The target is a bacterial copper chaperone, or possibly one domain of it.

Target sequence: MTTTVLHVAGMSCQNCVKHVTEALRDVQGVDSVEVSLAGASATLQSAGPLSGDALRAAVEEAGYSITA

Starting minibinder sequence: SAAEEAAAAAAGGASAAEYRFIVRQSRRSIRRIEDLLRRYGARDPELGAALRSLLEQVERPLREGAPVDELYDANIAYLRERRRLRERIRRLQ

The two are predicted to dock like this:
Amino acid sequence: MTTTVLHVAGMSCQNCVKHVTEALRDVQGVDSVEVSLAGASATLQSAGPLSGDALRAAVEEAGYSITA
Amino acid sequence: SAAEEAAAAAAGGASAAEYRFIVRQSRRSIRRIEDLLRRYGARDPELGAALRSLLEQVERPLREGAPVDELYDANIAYLRERRRLRERIRRLQ
């Protein structure tokens, strides 16, 4: 069980939250996603390590960005 | 046009900027579905049928000027269906 926290810019509404959730679920190895609009963050659970490049690509493809 | 975009956004209770954003995402999704159809649709007819159904599911709300919520739902449905089909597509690559 691995927990990954991403900080995501560009989420302004609950539609954005749903969109980011599904974009991250599409990344290989992601078991679950919880997105916080207030925290500007996504918390991911996975069995093993996730590719940071794949996560960034998925978020950016959906129209959002990952911050530090 | 800006006036048409504003009218569609107002009908859905959203800003014109949000409407333009999700329209752009719908167009990206359409291009990806069309690419998958070009590459794999004839090689796997059942996958092709699923992708054509999905294409219509994303295109129709855009074509009809649907509210922002419906455009988001269509893009979410696209991502869910792509995830469901992932292994089938991988085997063709």

Every structure and every effect on binding described here is a computer prediction, not a measurement.

Round 1 swaps Q25Y in helix 2 of the binder, where the glutamine only grazes the target's H19, E61, A62 and G63. The swap is predicted to destabilize the complex. The tyrosine hydrogen-bonds to H19 and rests against H19 and E61, and the binder's R90 gains a hydrogen bond to the target's Q28. However, binder F21 leaves target Y64, and binder L79 leaves target A23. The ring may be too bulky here, making its own contacts at its neighbors' expense. The starting design remains the running best.

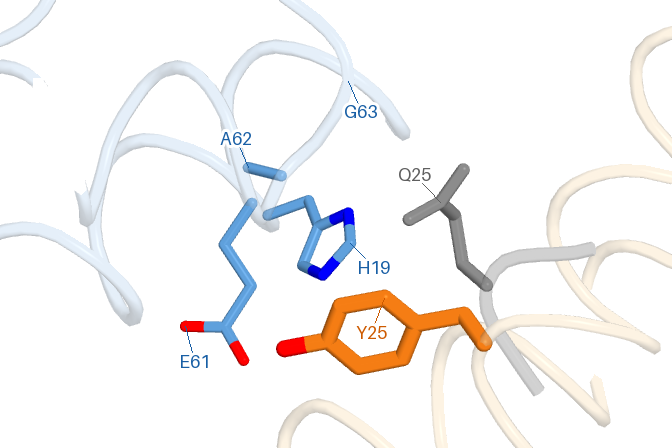
Q25Y near target H19, E61, A62 and G63, with the old side chain in gray, the new one in orange and the target's residues in blue. In every panel, a dashed line is a polar contact in that particular model; the discussion ignores those that don't recur across predictions.

Round 2 pairs Q25L with V68L. Besides the same lightly engaged glutamine, it replaces a helix 4 valine that just brushes the target's N15. The prediction is a strongly destabilized complex. L25 settles against target H19 and A62, while L68 still only brushes N15. The binder also gains hydrogen bonds, from R28 to the backbone of target E60 and from Y78 to target E61. These contacts do not explain the loss, and neither swap is kept.

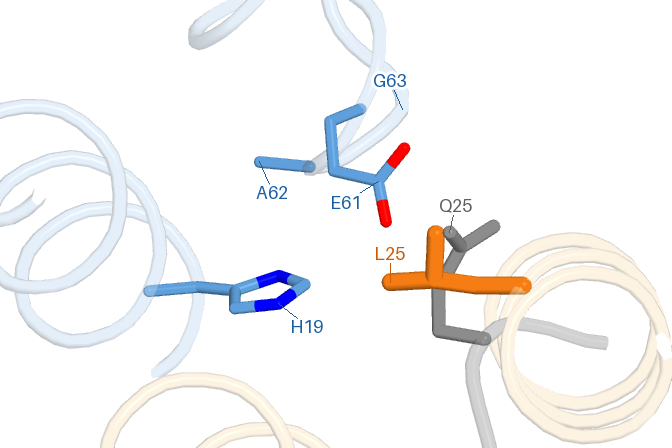
Q25L beside target H19, E61, A62 and G63.

Round 3 makes the single swap Y72F in helix 4, where the tyrosine lies against the target's N15 and H19. Removing its hydroxyl is predicted to stabilize the complex. The phenylalanine keeps both neighbors and also reaches target C16, and the binder's R83 no longer sits close to the like charge of target R25. Burying a hydroxyl without a hydrogen-bond partner is costly, so a plain ring probably fits this patch more comfortably. The F72 design becomes the running best.

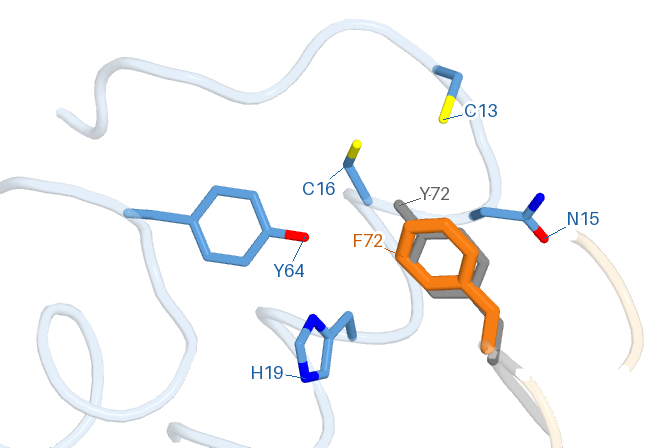
Y72F among target C13, N15, C16, H19 and Y64.

Round 4 combines F21D, V68A and R83F. In the running best, F21 covers the target's G63 and Y64, and V68 skims target N15. R83 forms a salt bridge with target E22 and leans on target R25 and D26. Together the swaps are predicted to destabilize the complex severely, and no reliable binding pose emerges. Putting a charge in place of the ring at 21 is a plausible cause, as is putting a greasy ring among charged residues at 83, but their effects cannot be separated. The set is dropped.

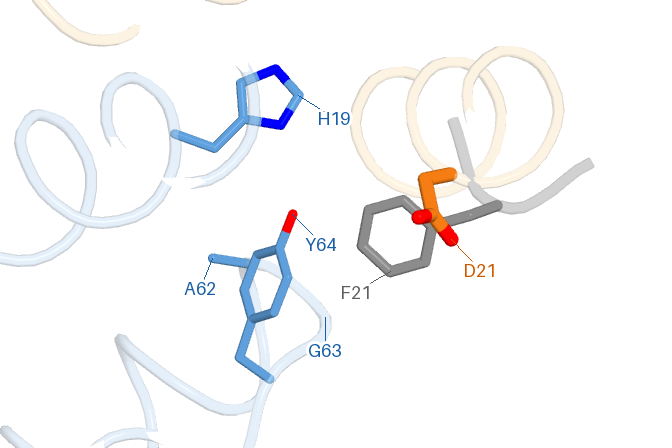
F21D with target H19, A62, G63 and Y64.

Round 5 tries the chemically conservative swaps F21Y and R80K. F21 rests on the target's G63 and Y64, while R80 lies along target E22 and forms a salt bridge with it, close to the like charge of target R25. A large destabilization is predicted, and the binder cannot be placed with confidence. The added hydroxyl may be hard to accommodate, or lysine may fail to reproduce arginine's broad contact with E22. Neither swap is tested alone, and both are discarded.

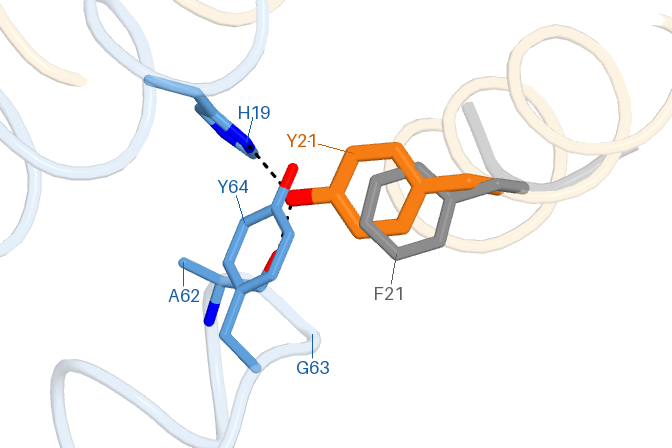
F21Y with target H19, A62, G63 and Y64.

Round 6 makes R83N, replacing the helix 4 arginine that pairs with the target's E22 and touches its R25 and D26. Predicted stability is essentially unchanged. The asparagine touches only D26, and binder L79 and R80 lose their packing on E22. In return, binder R80 moves away from target R25, binder D73 forms a salt bridge with target K18, and binder R28 and Y78 hydrogen-bond to the target's E60 backbone and E61, respectively. Gains and losses seem to balance, suggesting that the bridge from position 83 to E22 is dispensable. The running best keeps R83.

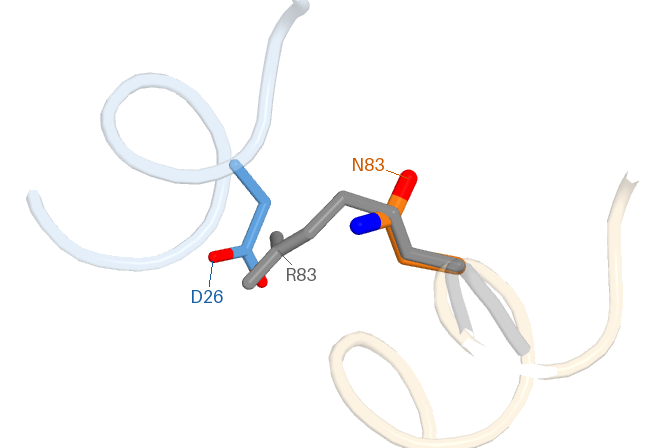
R83N beside target D26, with the old binder superimposed on the new pose.

Round 7 tests R83V, again removing the arginine's contacts with target E22, R25 and D26. This swap is predicted to destabilize the complex. Like asparagine, valine touches only D26, and the bridge between binder D73 and target K18 appears again. Since both replacements give up the bridge to E22, that loss alone does not account for the result. A polar side chain may simply suit these charged surroundings better than a nonpolar one. R83 stays.

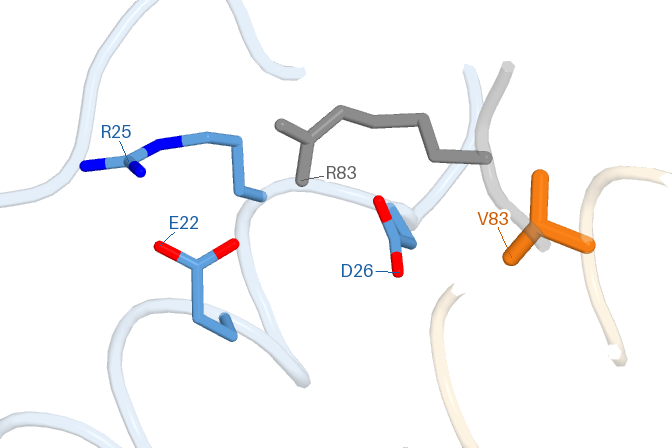
R83V near target E22, R25 and D26.

Round 8 moves to helix 2 with E18F, where the binder's glutamate sits against the target's C13. The complex is predicted to be greatly destabilized, with no dependable pose from which to read new contacts. A rigid ring may be too large for the space by the C13 loop, or too nonpolar for a spot that accepts a flexible, charged side chain. The glutamate is retained.

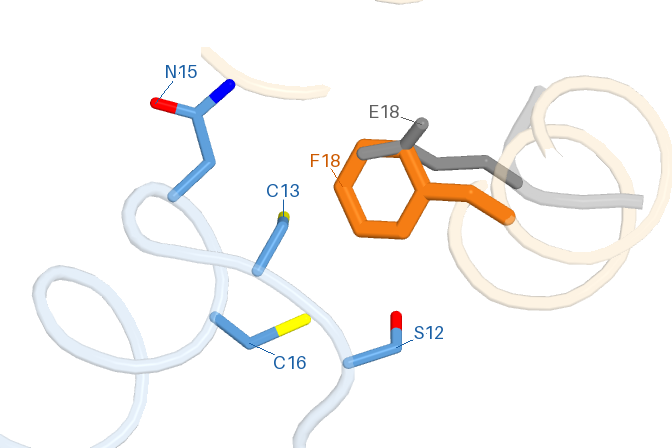
E18F by target S12, C13, N15 and C16.

Round 9 tries Q25L by itself. In the current running best, the binder's Q25 hydrogen-bonds to the backbone of target A62. Leucine is predicted to destabilize the complex sharply, leaving the binding pose uncertain. It cannot make that hydrogen bond, and its forked end may fit poorly in a tight space. The result suggests that Q25L could have been enough to cause the loss in round 2, although the background differs. The swap is set aside.

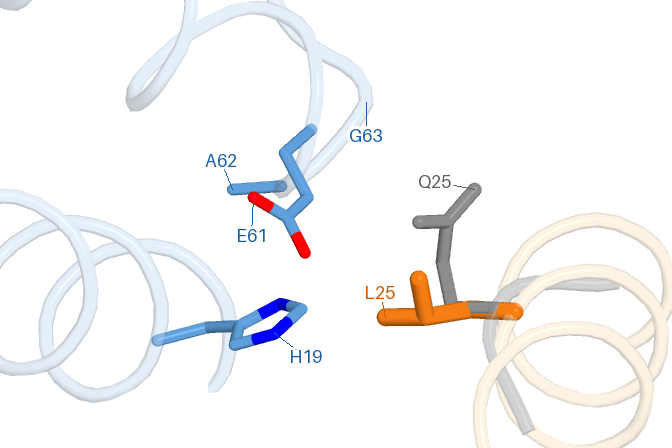
Q25L next to target H19, E61, A62 and G63.

Round 10 swaps F72D, replacing the binder ring that lies across target N15, C16 and H19. Heavy destabilization is predicted, and no trustworthy pose is found. Aspartate is too short to cover the same surface, and its charge is costly to shield from water, which probably explains the result. F72 remains in the running best.

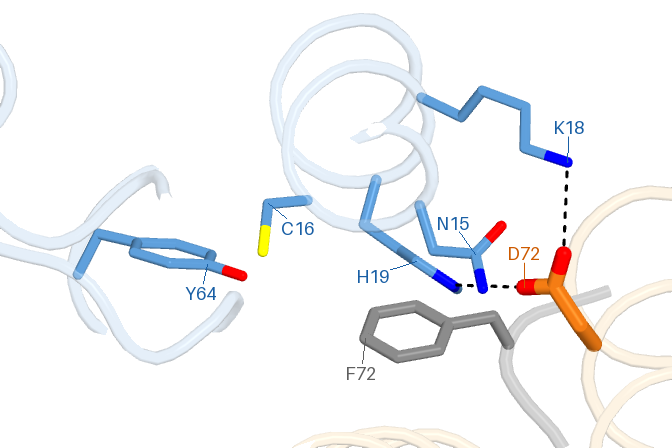
F72D among target N15, C16, K18, H19 and Y64.

Round 11 brings together Q25V, N75Q and L79I. Q25 has its hydrogen bond to the backbone of target A62, while in helix 4, N75 scarcely reaches target H19 and L79 sits on target E22 and A23. The combination is predicted to stabilize the complex. V25 gives up the hydrogen bond and only grazes H19, A62 and G63. The longer Q75 now rests on H19, and I79 keeps E22 and A23 while adding target D26.

Closer packing along helix 4 may be responsible, though no single swap can be credited. The hydrogen bond at binder position 25 is evidently not essential in this combination, so the trouble with tyrosine and leucine may lie in bulk and shape that the compact valine avoids. All three swaps enter the running best.

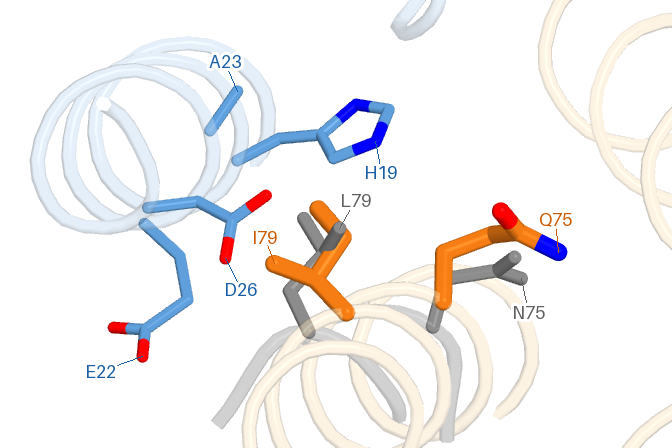
L79I and N75Q with target H19, E22, A23 and D26.

Round 12 tests F21W, A66L and I79Y. F21 lies on the target's G63 and Y64, A66 is a loop residue with no lasting target contact, and I79 touches target E22, A23 and D26. The swaps are predicted to neither stabilize nor destabilize the complex appreciably. W21 keeps its packing and adds a hydrogen bond to the G63 backbone, Y79 extends to target H19, and L66 stays clear of the target.

Elsewhere, binder V25 and R82 gain packing on target A62 and D26, respectively, and binder Q75 hydrogen-bonds to H19. Against that, binder E18 loses its packing on target C13, binder R32 its packing on target E61, and binder R83 its salt bridge with D26. The larger rings appear to be tolerated, but trade some contacts for others. The running best is unchanged.

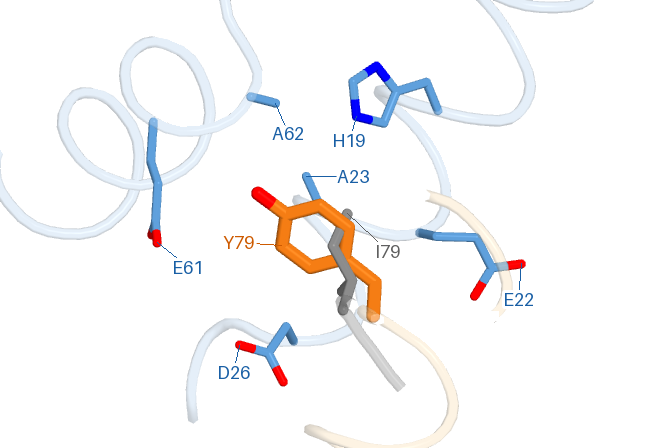
I79Y against target H19, E22, A23, D26, E61 and A62.

Round 13 pairs S53D in helix 3 with R84A in helix 4. Neither old residue makes a persistent contact with the target. The pair is predicted to stabilize the complex. The new residues make no such contact either, although binder V25 now nestles against target A62 and binder R83 loses its bridge to target E22. These small shifts do not clearly explain the gain, which may come indirectly through the binder's own structure or charge. Both swaps are carried into the running best.

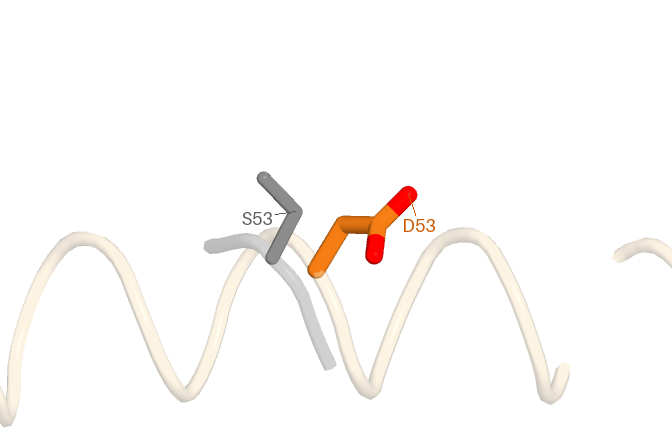
S53D, with no target residue close enough to be drawn.

Round 14 makes E4D and A6E in helix 1 and E34R in helix 2, all at positions without steady target contact. The complex is predicted to be about as stable as before. The replacements also stay out of the interface, which probably explains why the changes in charge matter so little. They are not adopted.

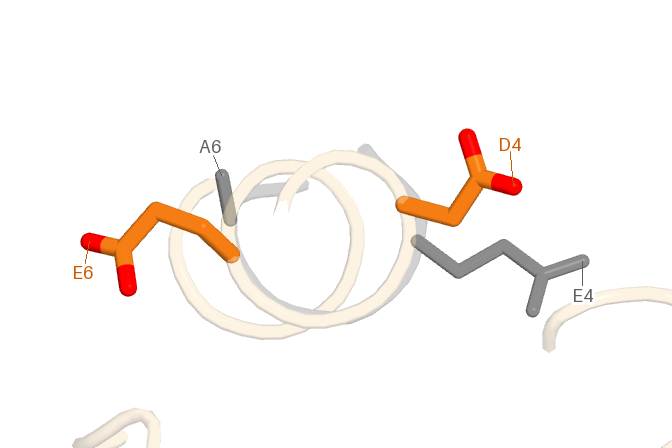
E4D and A6E, with no target residue within drawing range.

Round 15 combines E18L, I79R and R83H. The binder's E18 now both touches target C13 and hydrogen-bonds to target N15. I79 rests on target E22, A23 and D26, and R83 forms a salt bridge with D26. The computed effect is to destabilize the complex. L18 loses the hydrogen bond and only skims target S12, C13 and C16. R79 touches E22, A23 and A62, hydrogen-bonds to H19 and forms a salt bridge with E61, all on the target. H83 touches D26 and hydrogen-bonds to it.

Meanwhile, binder D73 loses its bridge to target K18, and binder I76 comes away from target E22. The new polar contacts apparently do not repay what is lost, though the blame cannot be assigned to one swap. The running best stands.

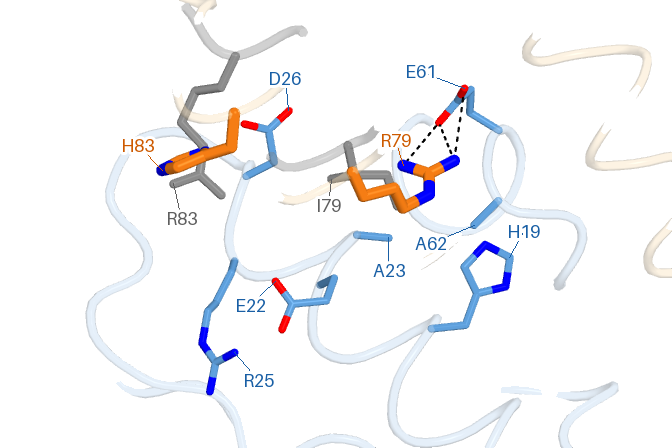
I79R and R83H with target H19, E22, A23, R25, D26, E61 and A62.

Round 16 tries A2E, A42G and Q57K, in binder helices 1, 2 and 3, respectively. None of the old residues holds a contact with the target. No appreciable change in stability is predicted. The new residues likewise stay off the target, which is the likely reason, and the swaps are left out.

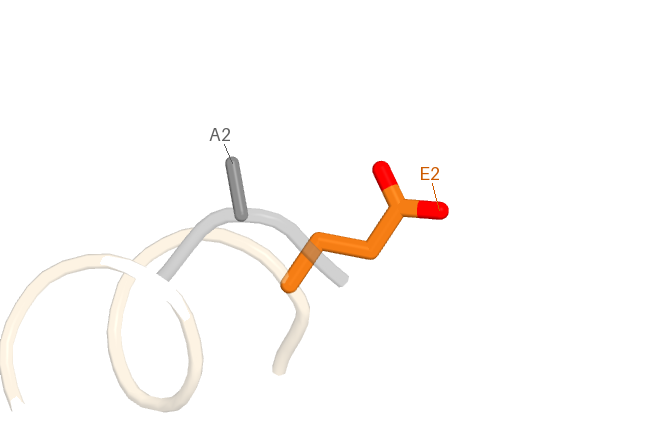
A2E, with no target residue near enough to appear.

Round 17 swaps R28D and A66G. The binder's R28, in helix 2, hydrogen-bonds to the backbone of target E60 and E61, while the loop residue A66 has no steady partner on the target. Predicted stability stays roughly level. Neither new residue holds a target contact, and binder D73 loses its bridge to target K18, while binder Q75 gains packing on target H19. The arginine's hydrogen bonds seem to contribute little overall, perhaps because water can readily replace them. The running best keeps R28 and A66.

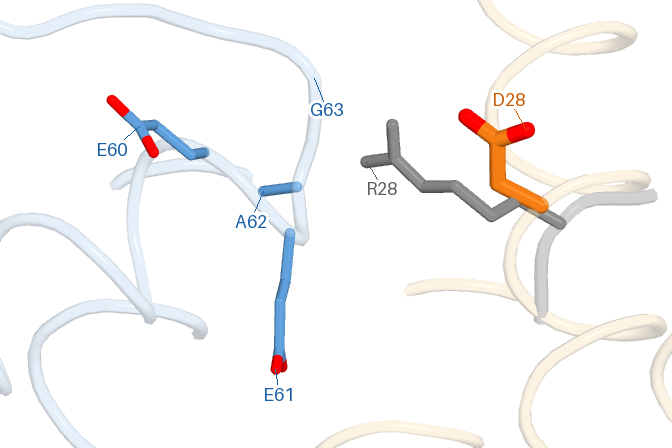
R28D near target E60, E61, A62 and G63.

Round 18 pairs A42G in helix 2 with E64R in helix 3, at binder positions that do not engage the target. The pair is predicted to leave the stability of the complex much the same. Neither replacement forms a lasting target contact, so even the charge reversal probably has little to act on. Neither is carried forward.

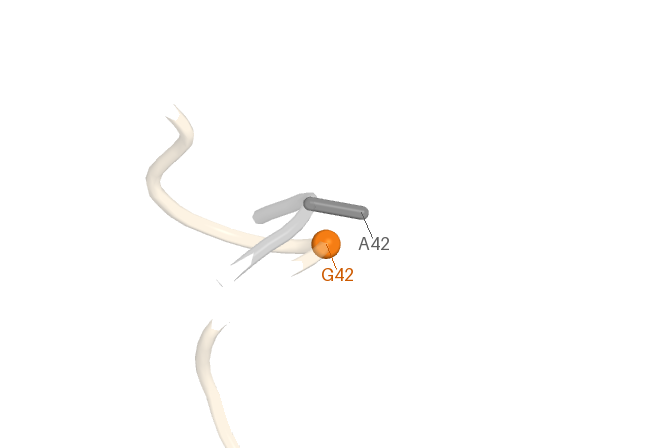
A42G, with no target residue close enough to be shown.

Round 19 makes F72T, replacing the binder ring that spans target N15, C16 and H19. Threonine is predicted to destabilize the complex substantially. It still touches N15 and H19 but does not reach C16, and binder E18 loses its hydrogen bond to N15. Binder R83 gains packing on target D26 and binder R80 moves away from target R25, but these shifts do not compensate. Taken with the tyrosine and aspartate variants, this suggests that the site needs a broad, nonpolar ring. F72 is kept.

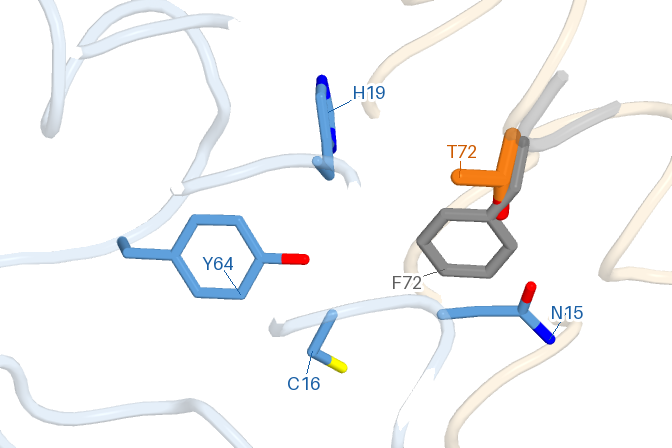
F72T beside target N15, C16, H19 and Y64.

The best design overall is the one from round 13, which carries Q25V, S53D, Y72F, N75Q, L79I and R84A. It is predicted to form a far more stable complex than the starting design, and its interface is modelled with confidence.

Final sequence: SAAEEAAAAAAGGASAAEYRFIVRVSRRSIRRIEDLLRRYGARDPELGAALRDLLEQVERPLREGAPVDELFDAQIAYIRERRALRERIRRLQ

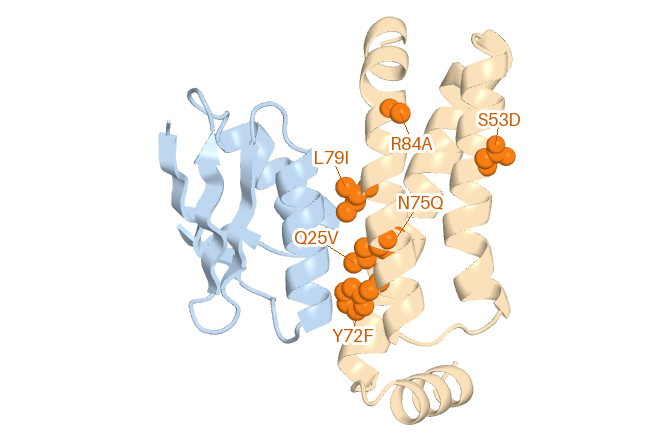
The whole final complex, with the target in pale blue, the binder in pale orange and the side chains that differ from the start as orange spheres.

For this target, the predictions favor a binder that presents nonpolar side chains from helices 2 and 4, bordered by polar and charged ones. The clearest preference is for phenylalanine at binder position 72, over target N15, C16 and H19. Tyrosine does less well there, and aspartate and threonine do far worse. Binder I76 and I79 continue the packing across target K18, H19, E22, A23 and D26. In helix 2, the predictions favor a compact valine at 25 against target A62, with the caveat that it arrives together with Q75 and I79. They also favor keeping a ring at 21 over target G63 and Y64, where phenylalanine serves and tryptophan is tolerated in combination.

Around this core, the modelled interface has binder E18 by target C13 and N15, binder D69 hydrogen-bonding to N15, and binder D73 paired with target K18. Binder arginines meet the target's acidic residues: R80 at E22, R32 and R82 at E61, and R82, R83 and R86 at D26. Not every polar contact appears necessary, since position 83 accepts asparagine and R28 can be lost with little predicted effect. Swaps away from the interface are mostly neutral, with S53D and R84A together the exception. The predictions argue against tyrosine or leucine at binder position 25, phenylalanine at 18, valine at 83, small polar residues at 72, and choosing a swap merely because it adds contacts.